Antibody variants against a Rhodobacterales DUF1330 domain-containing protein

The starting design is an antibody Fv whose heavy chain (HC) and light chain (LC) sit across a loop, a helix and neighbouring strands of the target, a DUF1330 domain-containing protein from Rhodobacterales. All structures and binding outcomes here are computed, with no measurements behind them.

Target sequence: MTATVIALVTLREDQQLALSEYLRVTEPLLKKAGGRVVKRFEINEVIVGHRPARSVVIVEYPDRAAVDSVFESPEYKGIIPVRDIAFADYHVSIVET

Starting design: VH: EVQLVQSGAEVKKPGESLKISCKGSGYNFARSDVGWVRQMPGKGLEWMGMINVGSSETRYSPSFQGQVTISADKSITTAYLQWSSLKASDTAMYYCARTRWLRDGMTMDPWGQGTLVTVSS VL: DIVMTQTPLSSPVTLGQPASISCRSSQSLLNWLQVEELSWLQQRPGQPPRLLIYKASSRASGVPDRFSGSGAGTDFTLKISRVEAEDVGVYYCMQAYQFPWTFGGGTKVEIK

Numbering is sequential along each chain. HC Trp101 lies against target Leu11, Glu13, Gln16 and Leu19, while HC Asp33 hydrogen-bonds to Gln16. HC Met50, Glu57 and Arg59 gather around target Leu17, joined by LC Phe99. The first LC binding loop stretches from target Leu23 in the helix to Arg40 in a strand.

How does HC S32Y stack up against the starting design on binding?

Prediction: Behind it. HC Ser32 only grazes target Asp14, and the mutant cannot be placed reliably on the target. A large ring may not fit beside this loop.

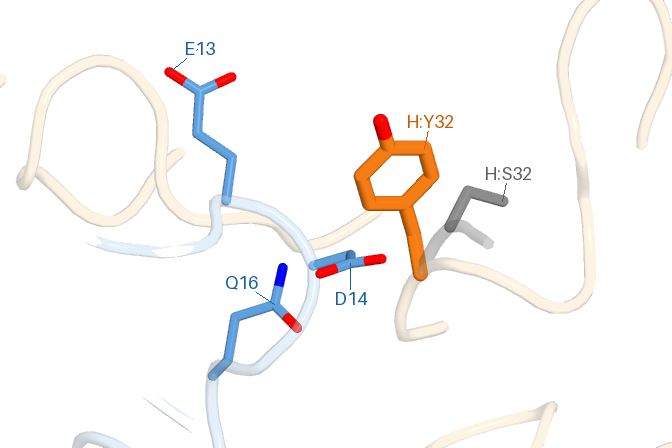
HC S32Y near target Glu13, Asp14 and Gln16, with the old side chain gray, the new one orange and target residues blue. The close-ups each come from a single predicted structure, whose polar contacts are dashed; the description keeps to bonds found in a majority of the models.

Does the HC R59I mutant retain less affinity than the starting design?

Prediction: Yes, it retains less. HC Arg59 rests on target Leu17, and the mutant's position is uncertain. Although isoleucine suits leucine chemically, it may lack arginine's reach.

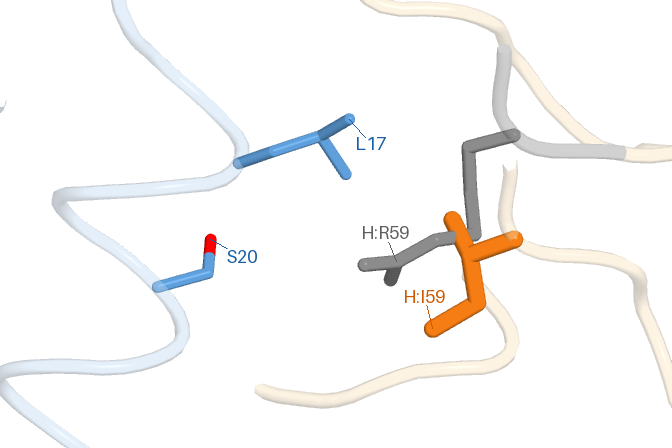
HC R59I beside target Leu17 and Ser20.

Is LC L33N likely to hurt the interaction?

Prediction: Yes, it likely does. LC Leu33 touches target Leu11 and hydrogen-bonds through its backbone to Arg40. No dependable model of the mutant complex emerges, but a polar amide is plausibly a poor partner for Leu11.

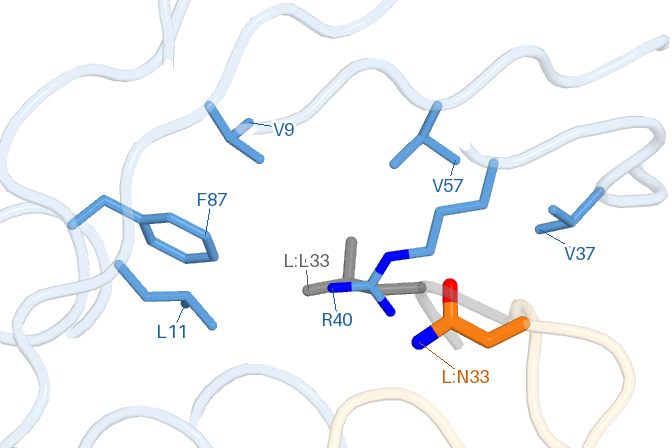
LC L33N among target Val9, Leu11, Arg40 and Phe87.

Suppose LC W32Y + Q34K were present. Would the antibody become a poorer binder?

Prediction: Yes, a poorer one. LC Trp32 meets target Leu23, and LC Gln34 meets target Val37 and Arg40. Lysine might repel Arg40, but the new contacts are uncertain and neither change is tested alone.

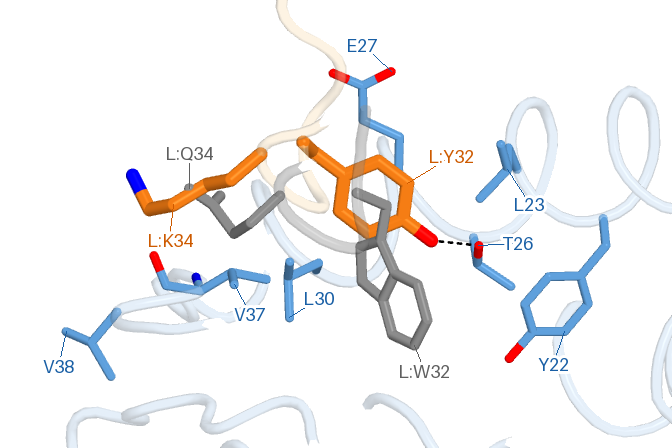
LC W32Y + Q34K with target Leu23, Glu27, Leu30 and Val37.

Should I expect LC V35E + F99S to leave binding intact, or change it?

Prediction: Change it, for the worse. LC Val35 leans on target Arg40, and LC Phe99 covers target Leu17 and Ser20. Losing that cover could outweigh any attraction between glutamate and Arg40, though the mutant has no trustworthy placement and either change could be responsible.

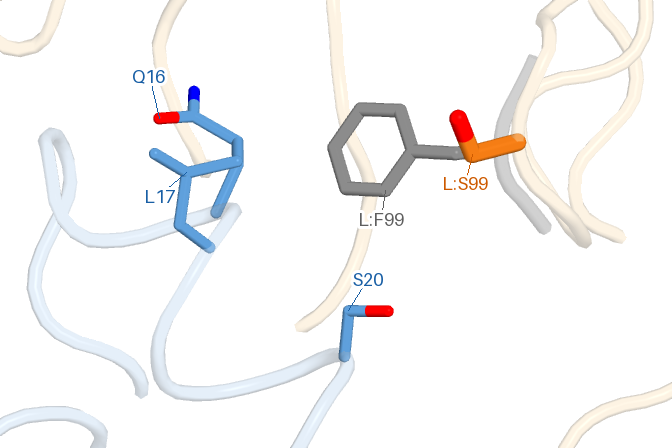
LC F99S, laid onto the earlier design's pose, near target Gln16, Leu17 and Ser20.

Where does HC D33R stand on binding against the current lead, still the starting design?

Prediction: Behind it. HC Asp33 touches and hydrogen-bonds to target Gln16, whereas the mutant finds no convincing fit. Arginine may be too long for this spot.

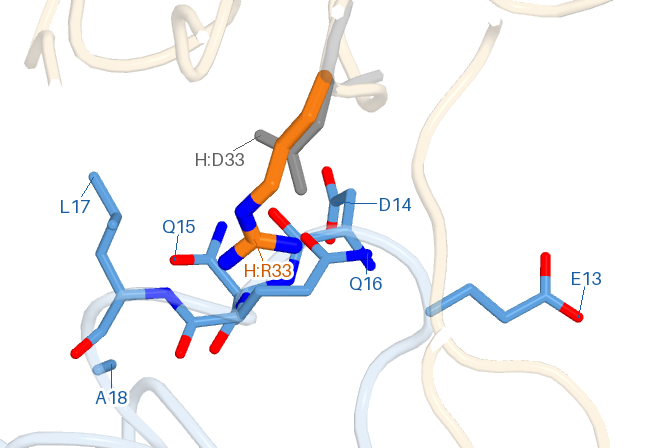
HC D33R, laid onto the earlier design's pose, near target Asp14, Gln15 and Gln16.

Does HC D33N retain less affinity than the current lead?

Prediction: No, it holds far more. HC Asn33 keeps the hydrogen bond to target Gln16, and also touches Asp14 and bonds to its backbone. The likely reason is that the amide can donate hydrogen bonds and removes a negative charge beside an acidic loop. Elsewhere, HC Arg103 gains a salt bridge to target Glu42, while LC Tyr97 loses its bond to target Glu27. This mutant becomes the current lead.

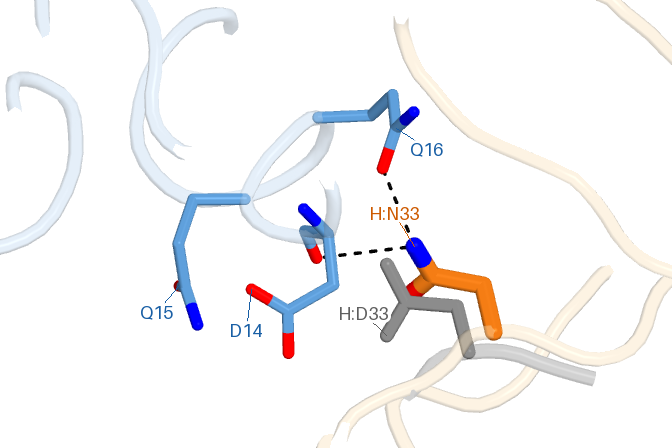
HC D33N with target Asp14, Gln15 and Gln16.

Could you tell me whether LC F99Q is likely to hurt the interaction?

Prediction: Yes, it likely hurts it. The phenylalanine lies over target Leu17 and Ser20, but glutamine scarcely reaches Leu17. This patch of helix seems to prefer a broad nonpolar partner.

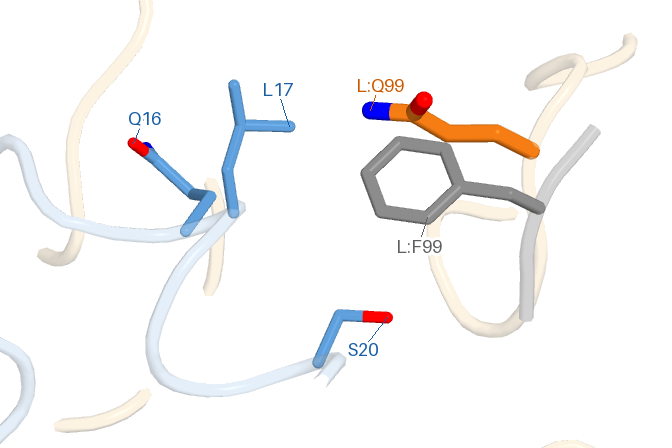
LC F99Q beside target Gln16, Leu17 and Ser20.

With LC L33Y in place, would the antibody bind more poorly?

Prediction: No, about as well as before. Tyrosine keeps the backbone hydrogen bond to target Arg40 and trades contact with Leu11 for Val57. HC Asp104 gains contacts with target Leu11 but loses its salt bridge to Arg40. These shifts may cancel out, and the change is not kept.

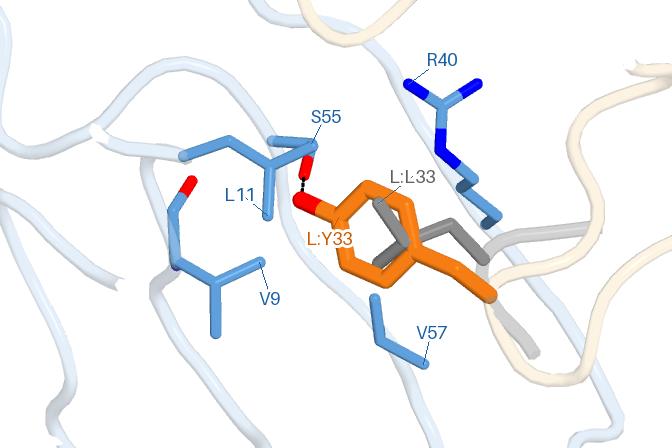
LC L33Y among target Leu11, Arg40 and Val57.

Should I expect HC W101I to preserve binding, or alter it?

Prediction: Alter it, much for the better. Like tryptophan, isoleucine touches target Leu11, Glu13, Gln16 and Leu19 and pairs backbone to backbone with Glu13. The smaller side chain may let its neighbours settle closer, since HC Thr99 gains hydrogen bonds to target Gln16 and HC Asn33 now rests against it too. The change joins HC D33N in the current lead.

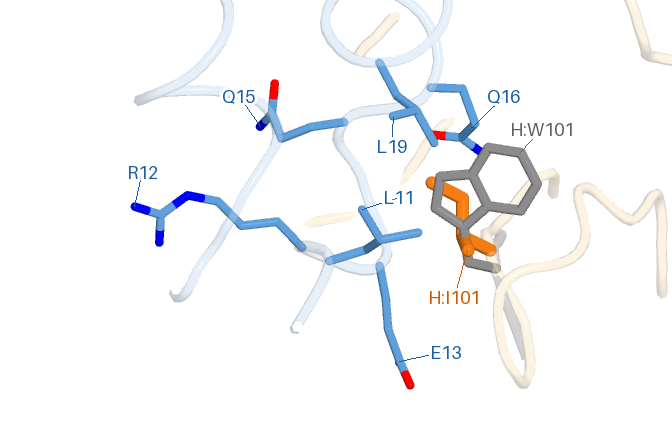
HC W101I with target Leu11, Glu13, Gln16 and Leu19.

How does HC R31K + I101F compare with the current lead on binding?

Prediction: It falls behind. Lysine, like arginine, only brushes target Asp14, and phenylalanine keeps isoleucine's partners. However, HC Thr99 loses its hydrogen bonds to target Gln16. That fits the idea that a ring at HC 101 disturbs its neighbours, although HC R31K may contribute.

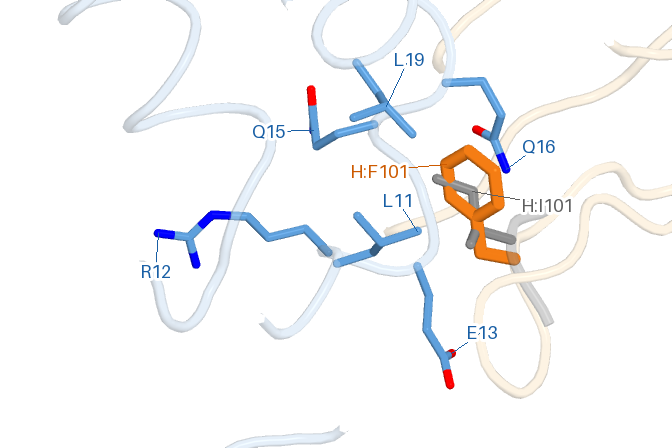
HC I101F with target Leu11, Glu13, Gln16 and Leu19.

Does HC I101T keep less affinity than the current lead?

Prediction: No, it keeps about the same. Threonine holds on to target Leu11 and Glu13, including the backbone bond, but gives up Gln16 and Leu19. A compact, branched shape may therefore matter more than extensive contact. The lead keeps isoleucine.

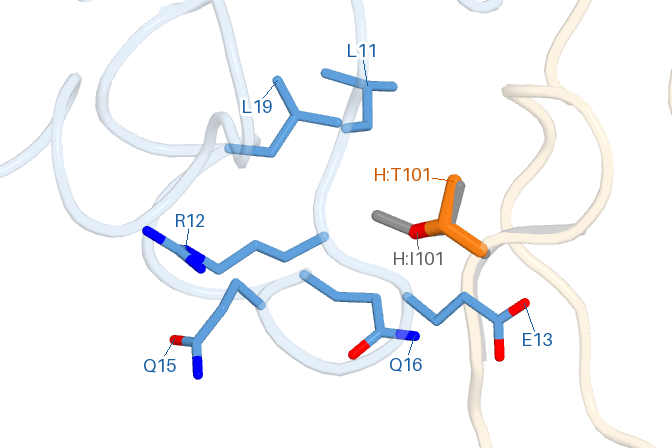
HC I101T with target Leu11, Glu13, Gln16 and Leu19.

Is HC M106L likely to harm the interaction?

Prediction: No, it probably stays about the same. Methionine touches target Gln16 and Leu19, and leucine only Gln16, suggesting that this Leu19 contact adds little. Methionine stays.

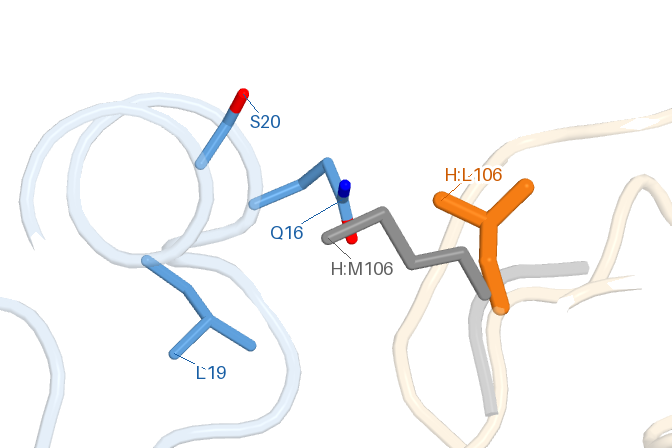
HC M106L near target Gln16, Leu19 and Ser20.

Suppose the lead carried LC N31W + Y97F. Would it be a poorer binder?

Prediction: Yes, a far poorer one. LC Asn31 sits against target Leu23, and LC Tyr97 again hydrogen-bonds to target Glu27 in this lead. Tryptophan may crowd the helix, and phenylalanine lacks the bonding hydroxyl. The mutant has no reliable bound model, and the two effects cannot be separated.

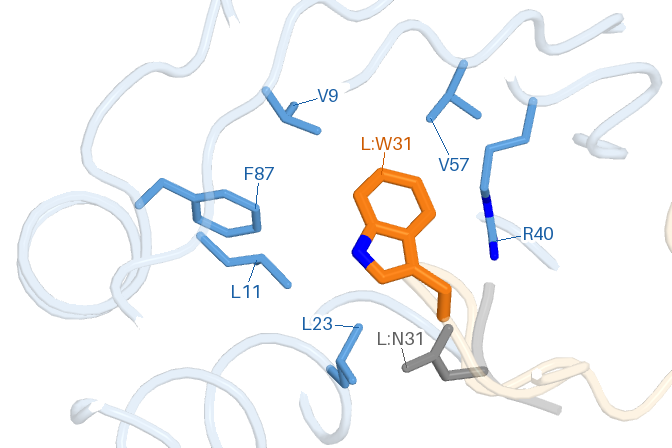
LC N31W among target Leu11, Leu23, Arg40 and Phe87.

Would HC S32E leave binding intact, or change it?

Prediction: Change it, much for the worse. Serine makes only glancing contact with target Asp14, and where glutamate would sit is unclear. Repulsion from target Glu13 and Asp14 could explain the size of the drop, while the earlier tyrosine result suggests that space is also limited.

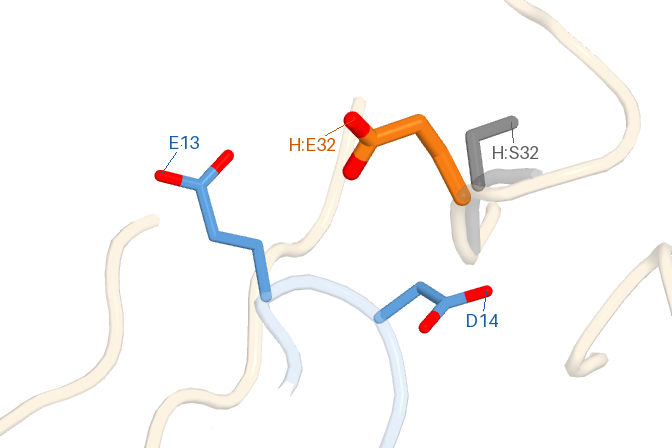
HC S32E, laid onto the earlier design's pose, beside target Glu13 and Asp14.

How does LC W32I + Q34G stack up against the current lead on binding?

Prediction: Ahead of it. In the lead, LC Trp32 spans target Tyr22, Leu23, Glu27 and Leu30 and hydrogen-bonds to Thr26. Isoleucine lies along Leu23, Thr26, Glu27 and Leu30, while glycine largely gives up glutamine's contact with target Val37 and Arg40. LC Leu33 gains contact with target Leu11 and loses its backbone bond to Arg40, which now bonds to the backbone of HC Arg103. Smaller residues may let the loop reseat, though neither change can take the credit alone. Both are kept.

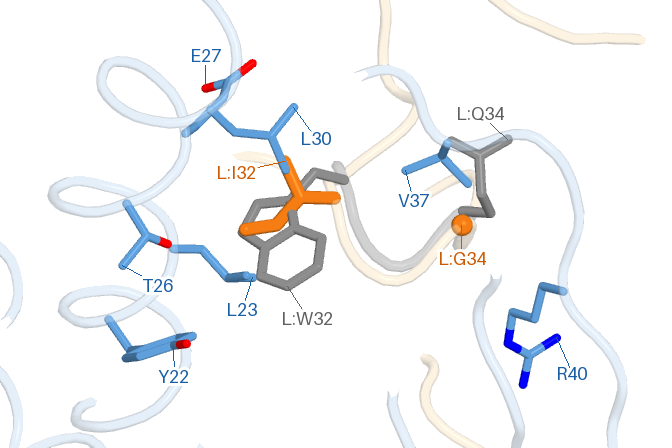
LC W32I + Q34G with target Leu23, Thr26, Glu27, Leu30, Val37 and Arg40.

The best design of the series carries HC D33N + W101I and LC W32I + Q34G. It is predicted to bind far better than the start, and its interface is modelled with confidence.

Final design: VH: EVQLVQSGAEVKKPGESLKISCKGSGYNFARSNVGWVRQMPGKGLEWMGMINVGSSETRYSPSFQGQVTISADKSITTAYLQWSSLKASDTAMYYCARTRILRDGMTMDPWGQGTLVTVSS VL: DIVMTQTPLSSPVTLGQPASISCRSSQSLLNILGVEELSWLQQRPGQPPRLLIYKASSRASGVPDRFSGSGAGTDFTLKISRVEAEDVGVYYCMQAYQFPWTFGGGTKVEIK

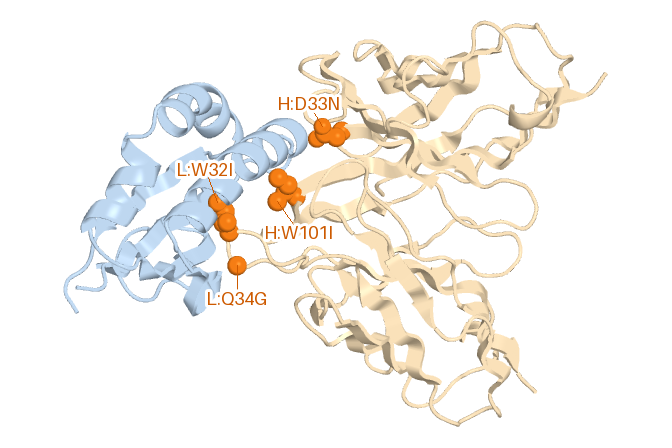
The whole final complex, with the target pale blue, the binder pale orange and side chains that differ from the start as orange spheres.

At the target's Glu13 to Gln16 stretch, the predictions favor neutral, hydrogen-bonding asparagine at HC 33, small serine at HC 32, and compact isoleucine or threonine at HC 101. Along the helix, they favor keeping long HC Arg59 and aromatic LC Phe99 against target Leu17. Evidence from paired changes also supports keeping LC Asn31 with Tyr97, and using LC Ile32 with Gly34. Toward the strands, LC 33 accepts leucine or tyrosine, while HC Arg103 and Asp104 form modelled salt bridges with target Glu42 and Arg40, respectively.

The predictions argue against bulky or acidic residues at HC 32, charged ones at HC 33, aromatic rings at HC 101, and polar amides in place of the nonpolar surfaces at LC 33 and LC 99.